# Fitting a nanobody to ribosomal silencing factor RsfS

How does a binder cover a greasy surface that has charged groups beside it? This site on RsfS, the ribosomal silencing factor from Gammaproteobacteria, presents aromatic rings and aliphatic side chains alongside glutamates. Burying hydrocarbon is generally favorable, whereas taking water away from a carboxylate is costly unless a polar partner replaces it.

Target sequence: MNSYLRTANNPASHVIETLNDLKAQDVRTLDVSQQSSFTDFMVISTGSSTRHVSAIVDAIVLSAKHRGARVLGVEGQKAAEWVLIDLGDVVVHVMQRTAREFYDLERLWGMGANQQQAV

Starting nanobody sequence: QVQLVESGGGLVQAGGSLRLSCGASGTSSSINIMGWYRQASGKQRELVASIILSILPYYADSVKGRFTISRDNAKNTVYLQMNSLKPEDTAVYYCKASGSSGGSHFEYWGQGTQVTVSS

This is the structural model for those sequences.
């Protein structure tokens, strides 16, 4: 099995490219399709300031609109400490470091950082 | 300070439904996550469901497909629709709200509402 099929159909790829272009920190992609009926992928990233978070969010929204994709919701923009962008198959978190460390979303969703295995 | 008021608990037969509500009032701090925990007699409090802003829900495996969480951000109110209830769902259900204000993080708990599911 080669990774081409998974990578080529990854709906998060444009989001990841945008995050990298804007120098977002600690970009993580989680496949939550087995844990959630709401979305398939969760992309978590860190912005260094309110301005940086806002710029990342604006770029993701503009990129989605340019591709003809729907932006189903954006919340948290006013404080820009934790902004959530609903793109349907992908939910994007853009967070300042303090919010990311406090809430620890990777642990909550039980993905790559703390997989439970038989003891 | 945030005050959380739960409602909607009660006694129901197995297979029945209940809808819990929790309203948050008080300070204008940003509430990022609202959710429901439960504690059965003699057991530790466990997460049942949570929702980030009004967009991203999370469910414990034991309630997936039976419970639905939703949130009205304008009212700062979270709801838990509980269907196909089982005796194992019997517990005190607690509302939790967490968020931030000026870089400081907070968590508040409600007083709890009893849910009893008879066999």
């Amino acid at each position: 099995m080669n990774s081409y099929l998974r990578t080529a159909n990854n709906p998060a790829s444009h989001v990841i490219e945008t995050l990298n272009d804007l120098k977002a920190q600690d970009v993580r992609t989680l496949d939550v399709s087995q844990q959630s009926s709401f979305t398939d992928f969760m992309v978590i990233s860190t912005g260094s300031s309110t301005r940086h978070v806002s710029a990342i969010v604006d770029a993701i929204v503009l990129s989605a609109k340019h591709r003809g994709a729907r932006v189903l919701g954006v919340e948290g923009q006013k404080a820009a400490e934790w902004v959530l962008i609903d793109l349907g198959d992908v939910v994007v978190h853009v967070m300042q470091r303090t919010a990311r460390e406090f809430y620890d979303l990777e642990r909550l969703w039980g993905m790559g950082a703390n997989q439970q295995q038989a003891v | 300070q945030v005050q959380l008021v739960e409602s909607g608990g009660g006694l129901v037969q197995a297979g029945g439904s209940l809808r819990l509500s929790c309203g948050a009032s008080g300070t204008s701090s940003s509430i990022n996550i609202m959710g429901w925990y439960r504690q059965a007699s003699g057991k530790q409090r466990e997460l049942v469901a949570s929702i980030i802003l009004s967009i991203l829900p999370y469910y414990a495996d034991s309630v997936k497909g039976r419970f639905t969480i939703s949130r009205d951000n304008a009212k700062n109110t979270v709801y838990l629709q509980m269907n196909s209830l089982k005796p194992e769902d019997t517990a005190v259900y607690y509302c939790k709200a967490s968020g931030s204000s000026g870089g400081s993080h907070f968590e508040y708990w409600g007083q709890g509402t009893q849910v009893t599911v008879s066999s």

Every structure and binding outcome here is computed, not measured. Numbering is sequential along each chain and follows no antibody scheme. Target residues are always identified as such, and all others belong to the nanobody. Each variant is built on the current lead, initially the starting design, and compared with it.

## CDR2 and the target's strands

Is the Ser50Gly+Ser54Gly variant predicted to bind worse than the starting design? No, it is better, and it becomes the current lead. Position 50 has no lasting target contact in either form. Ser54 and Asn73 lose their hydrogen bonds to target Glu75, Leu53 moves from that glutamate onto target Trp82 and Leu84, and Ile52 leaves target Leu84. Glycine may let the loop settle into better hydrophobic packing, though this comparison cannot separate the substitutions.

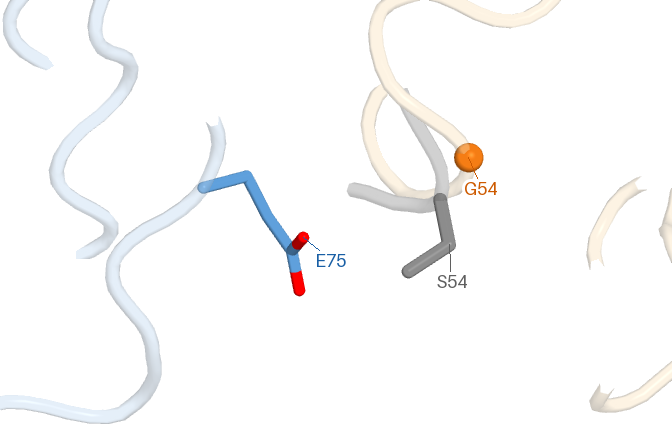
Ser54Gly beside target Glu75, with the old side chain in gray, the new in orange and target residues in blue. In every panel, a dashed line is a polar contact in that particular model; the text counts only contacts that most of the models share.

Gain, loss or no change in predicted binding from Pro57Thr? Loss, so proline stays. Pro57 rests against target Phe38, which threonine only grazes. The proline ring probably suits this aromatic neighbor better than a partly polar side chain does, and it may also brace the loop.

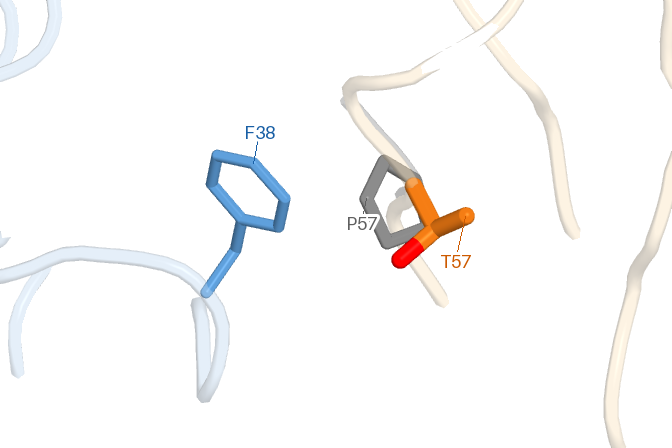
Pro57Thr next to target Phe38.

Is the Leu53Arg+Ile55Leu+Pro57Thr variant expected to bind the target worse? No, about equally, and the lead is unchanged. Arg53 keeps target Trp82, gives up target Leu84 and hydrogen-bonds to the backbone of target Glu75 and Trp82. Position 55 shifts from target Glu75 and Leu84 to target Phe38, which Thr57 releases. Since Pro57Thr alone is unfavorable, the other substitutions appear to compensate between them.

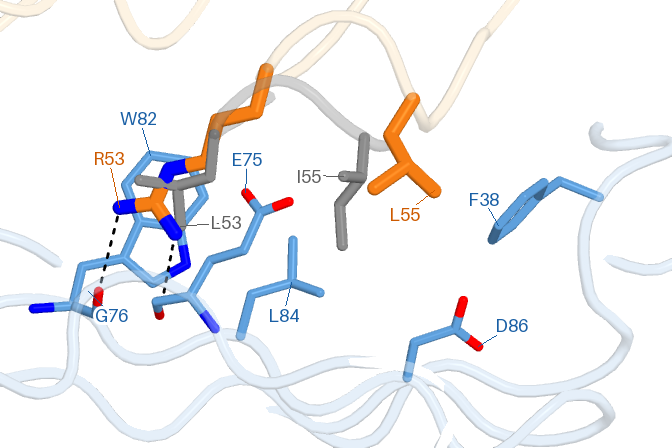
Leu53Arg+Ile55Leu among target Phe38, Glu75, Trp82 and Leu84.

Should Pro57Met+Ser100Gly be labeled a gain, a loss or neutral for modelled binding? A loss, and neither substitution is kept. Met57 makes only glancing contact with target Phe38, and Gly100 lacks the hydroxyl that bonded to target Glu81. Ser98 and His105 gain packing against target Tyr103, apparently too little to make up the difference. Either substitution could be responsible.

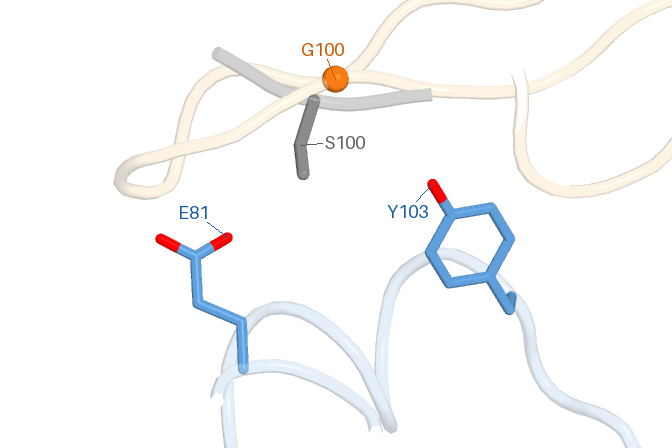
Ser100Gly near target Glu81 and Tyr103.

## The surface around target Met42 and Trp109

Is the Ile52Leu+Leu56Tyr+Gly99Phe variant computed to bind worse than the current lead? Yes, far worse. Leu52 adds target Leu105 to its contacts. Tyr56 keeps leucine's partners, reaches target Thr39 and Val91, and hydrogen-bonds to target Ser36. Phe99 loses glycine's backbone hydrogen bond to target Tyr103. Contacts mostly increase, so they do not explain so large a drop, although crowding by either new ring is plausible.

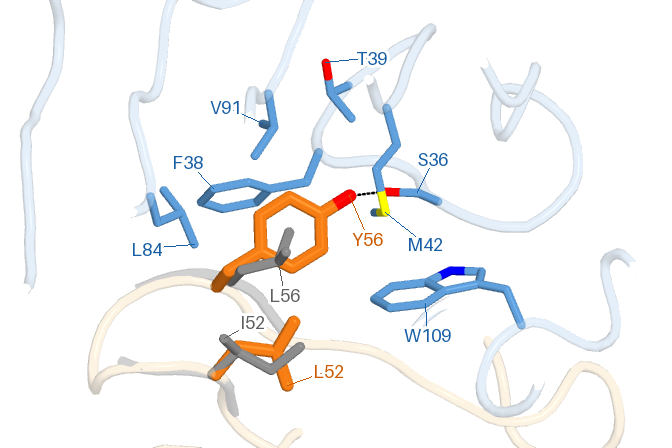
Ile52Leu+Leu56Tyr with target Ser36, Phe38, Met42, Leu84 and Trp109.

Does Leu56Ile bring a predicted gain, a loss or no change? A loss, and leucine stays. Both isomers touch target Phe38, Met42, Leu84 and Trp109, and isoleucine adds target Val91, so no missing contact accounts for the result. Branching closer to the backbone may fit less comfortably. If this position is sensitive to shape, that would also agree with the result for the Tyr56 variant.

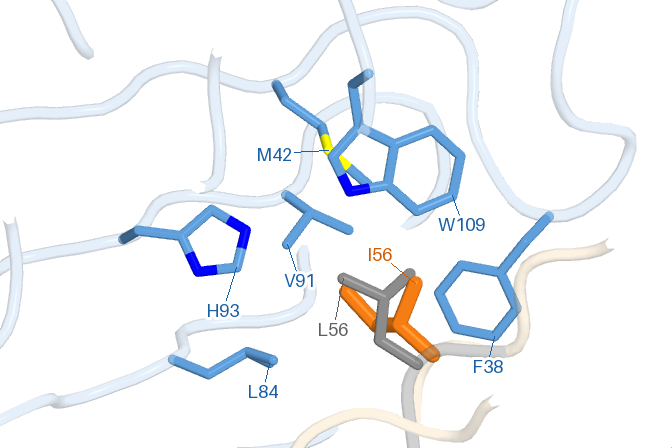
Leu56Ile amid target Phe38, Met42, Leu84, Val91 and Trp109.

## The target's helices and the adjoining strands

Is the Ile52Leu+Ser98Gln+Gly103Asn variant expected to bind RsfS worse? No, better, and all three substitutions enter the current lead. Leu52 retains target Trp82 and Trp109, while Asn103 has no persistent partner. Gln98 lies against target Phe102 and Tyr103, where serine scarcely reached the tyrosine. His105 gains a hydrogen bond to target Glu81 and contact with target Thr98, although Gly99 loses its bond to target Tyr103. Fuller coverage by CDR3 is a reasonable explanation, but no substitution can be credited alone.

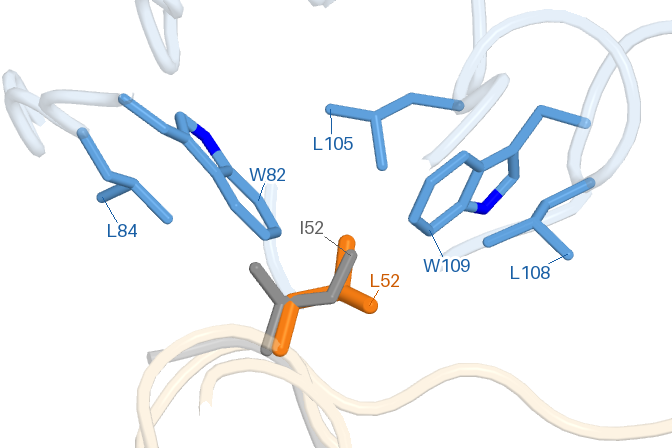
Ile52Leu with target Trp82, Leu105, Leu108 and Trp109.

Which label fits the predicted binding of the Tyr58Gln variant: gain, loss or neutral? Loss, so tyrosine remains. Tyr58 spans target Leu108 and Trp109, whereas glutamine keeps only the tryptophan. A broad ring probably covers this nonpolar patch better than a flexible amide can.

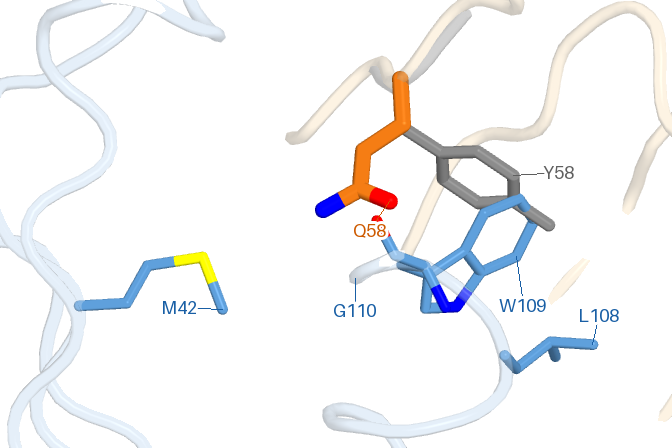
Tyr58Gln beside target Met42, Leu108 and Trp109.

Is the Leu53Arg+Tyr58Gln+Asn103Gly variant modelled as worse at binding than the current lead? Yes, worse, and it is set aside. Arg53 keeps leucine's neighbors, Gln58 again lets go of target Leu108, and Gly103 only brushes target Glu81. Leu56 loses target Met42 and Trp109, and Ser100 loses its bond to target Glu81. New contacts, including Leu47 with target Leu108, seem not to compensate. Tyr58Gln could be enough to explain the decline.

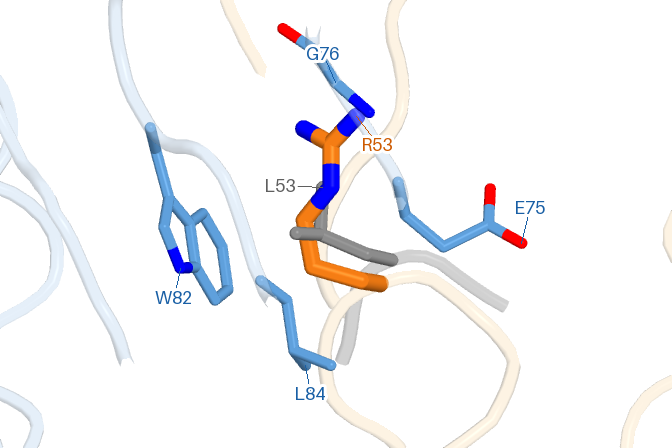
Leu53Arg with target Glu75, Gly76, Trp82 and Leu84.

## Along CDR2

Gain, loss or no change in computed binding from Gly50Ser? Gain, and the restored serine joins the current lead. Neither residue holds a contact with RsfS, but Leu52 now reaches target Leu105. The benefit is presumably indirect, perhaps through support of the loop. It also suggests that Ser54Gly drove the earlier gain from the glycine pair, though the surrounding sequence has since changed.

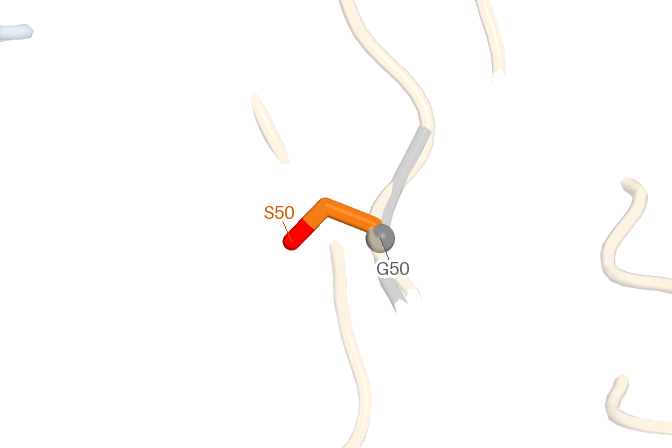
Gly50Ser, with no target residue near enough to be drawn.

Is the Tyr58Gln+Gly99Ala variant predicted to bind the target worse? Yes, far worse. This time Gln58 touches both target Leu108 and Trp109 and bonds to that leucine's backbone. Ala99, like glycine, hardly meets target Phe102 and Tyr103. Elsewhere, Leu52 loses target Leu108, and both Ser100 and His105 lose their hydrogen bonds to target Glu81. The damage may therefore extend beyond the substituted positions.

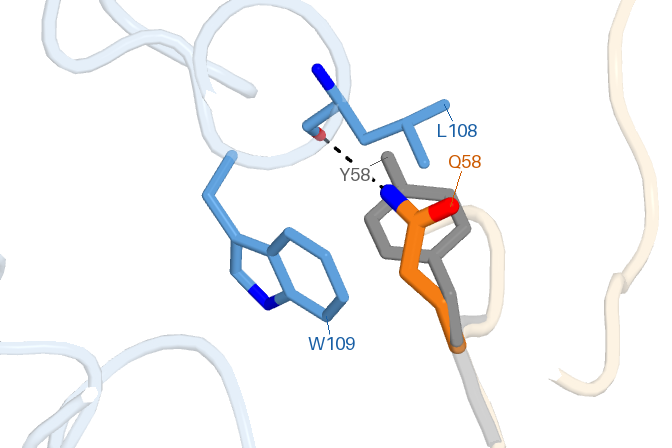
Tyr58Gln alongside target Leu108 and Trp109.

Does Leu53Arg+Gly99Ala count as a gain, a loss or neutral for expected binding? A loss, and the lead stands. Arg53 still lies against target Glu75, Trp82 and Leu84, and position 99 remains peripheral. Leu52 parts from target Leu108, while His105 trades its interactions with target Glu81 and Tyr103 for new ones with target Thr98 and Ala99. His105 shifts similarly in the preceding variant, hinting that the added methyl group disturbs CDR3.

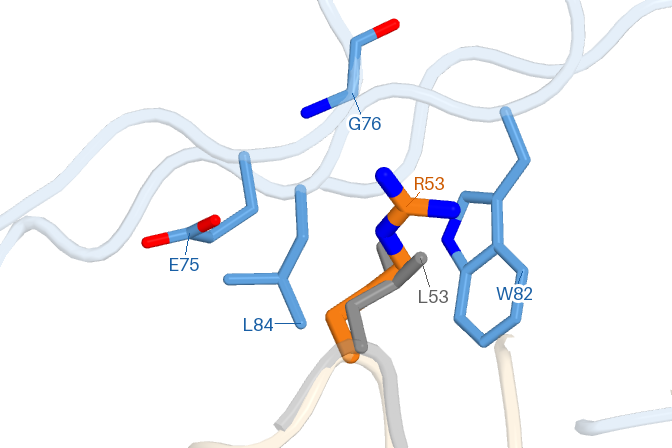
Leu53Arg beside target Glu75, Trp82 and Leu84.

Is the Leu53Arg+Pro57Thr+Tyr58Gln variant worse in predicted binding than the current lead? Yes, by a wide margin. Arg53 and Gln58 gain hydrogen bonds to the backbone of target Trp82 and Leu108, respectively. However, Thr57 only skims target Phe38, Leu52 loses target Leu108, and the bonds from Lys64 to target Gln35 and from Ser100 to target Glu81 disappear. Pro57Thr and Tyr58Gln are each unfavorable alone, and their costs probably accumulate.

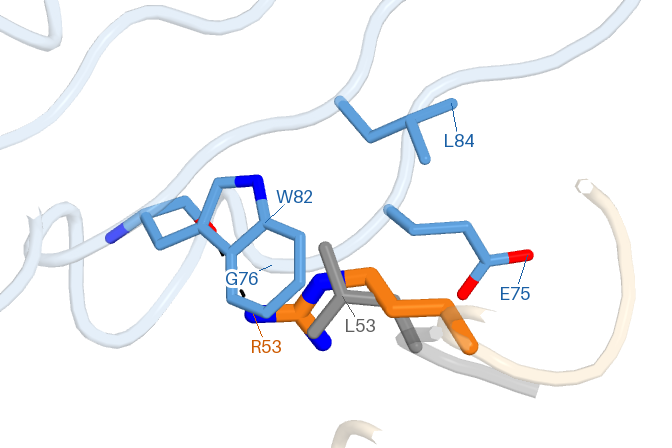
Leu53Arg among target Glu75, Gly76, Trp82 and Leu84.

## CDR2 and CDR3 across the site

Does Ile55Asn+Pro57Val+His105Leu give a modelled gain, a loss or no change? A large loss. In the lead, Ile55 meets target Glu75 and Leu84, Pro57 meets target Phe38, and His105 bonds to target Glu81 while touching target Thr98, Phe102 and Tyr103. The variant cannot be placed reliably on RsfS, so its contacts are unknown. Leucine cannot supply histidine's side-chain hydrogen bond and asparagine is less hydrophobic than isoleucine, but the cause remains unresolved.

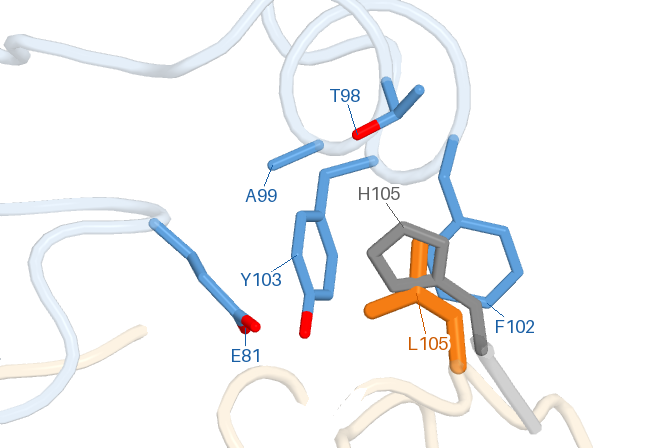
His105Leu with target Glu81, Thr98, Phe102 and Tyr103.

Is the Leu53Ile+Tyr58Ile+Phe106Leu variant expected to bind the target worse? Yes, much worse. It alters Leu53, which sits on target Glu75, Trp82 and Leu84, and removes the ring covering target Leu108 and Trp109. Phe106 has only marginal contact with target Phe102. No dependable binding arrangement emerges, so poor fit of the new isoleucines is only a conjecture.

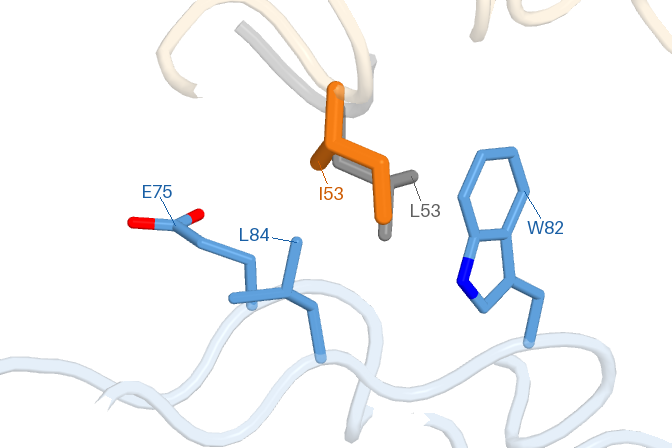
Leu53Ile near target Glu75, Trp82 and Leu84.

How should Leu52Val+Gln98Phe+Phe106Tyr be labeled for predicted binding: gain, loss or neutral? Loss, and a large one. Val52 keeps target Trp82 and picks up target Leu84 but no longer reaches target Leu105, Leu108 or Trp109. Phe98 and Tyr106 have the same neighbors as their predecessors, while Tyr58 loses target Leu108 and His105 loses target Thr98. Valine's shorter reach is a plausible cause, though it is not tested alone.

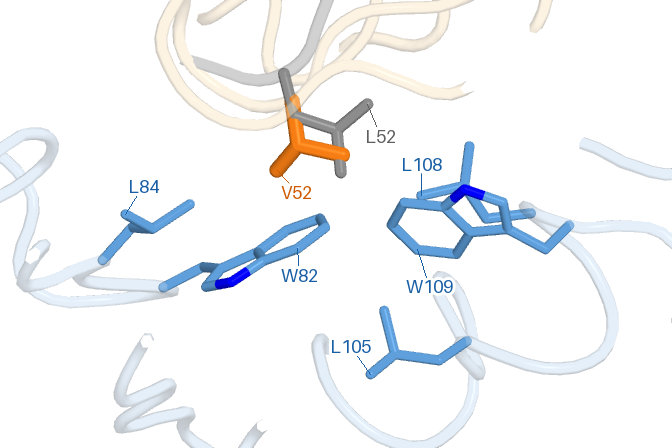
Leu52Val with target Trp82, Leu84, Leu105, Leu108 and Trp109.

## The whole interface

The best design is the lead reached with Gly50Ser. It differs from the start by Ile52Leu+Ser54Gly+Ser98Gln+Gly103Asn and is predicted to bind far better, with a confidently modelled interface.

Final sequence: QVQLVESGGGLVQAGGSLRLSCGASGTSSSINIMGWYRQASGKQRELVASILLGILPYYADSVKGRFTISRDNAKNTVYLQMNSLKPEDTAVYYCKAQGSSGNSHFEYWGQGTQVTVSS

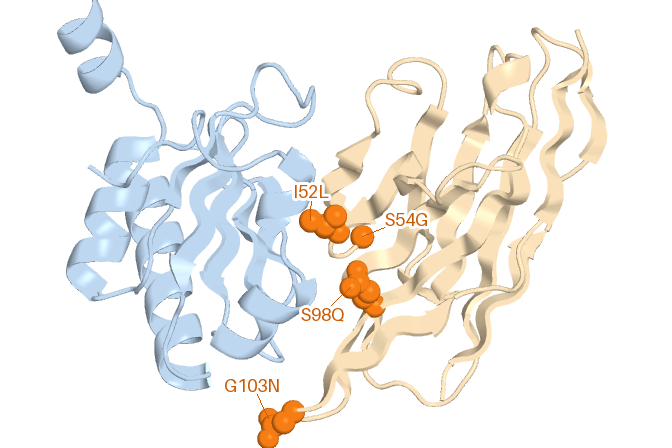
The final complex, with the target in pale blue, the nanobody in pale orange and the side chains that differ from the start as orange spheres.

The predictions favor a hydrophobic CDR2 of a particular shape. Leu52 bridges target Trp82 and the helical patch around target Leu108, Leu53 and Ile55 cover target Leu84, and Leu56 reaches target Phe38, Met42 and Trp109. Single substitutions give the clearest support for leucine at 56, proline at 57, tyrosine at 58 and serine at 50. Glycine at 54 appears preferable even at the expense of hydrogen bonding to target Glu75.

Beside this core, the favored design places Asn32 and Ile33 against target Trp82 and Tyr103, lays the long polar Gln98 along target Phe102 and Tyr103, and offers target Glu81 the hydrogen-bonding groups of Ser100 and His105.

The predictions argue against isoleucine at 56 and against the polar replacements tried at 57 and 58. With less certainty, because the substitutions come in groups, they also discourage shortening Leu52, enlarging Gly99 or making position 105 nonpolar. Overall, they favor preserving well-fitted hydrophobic packing over adding hydrogen bonds at its expense.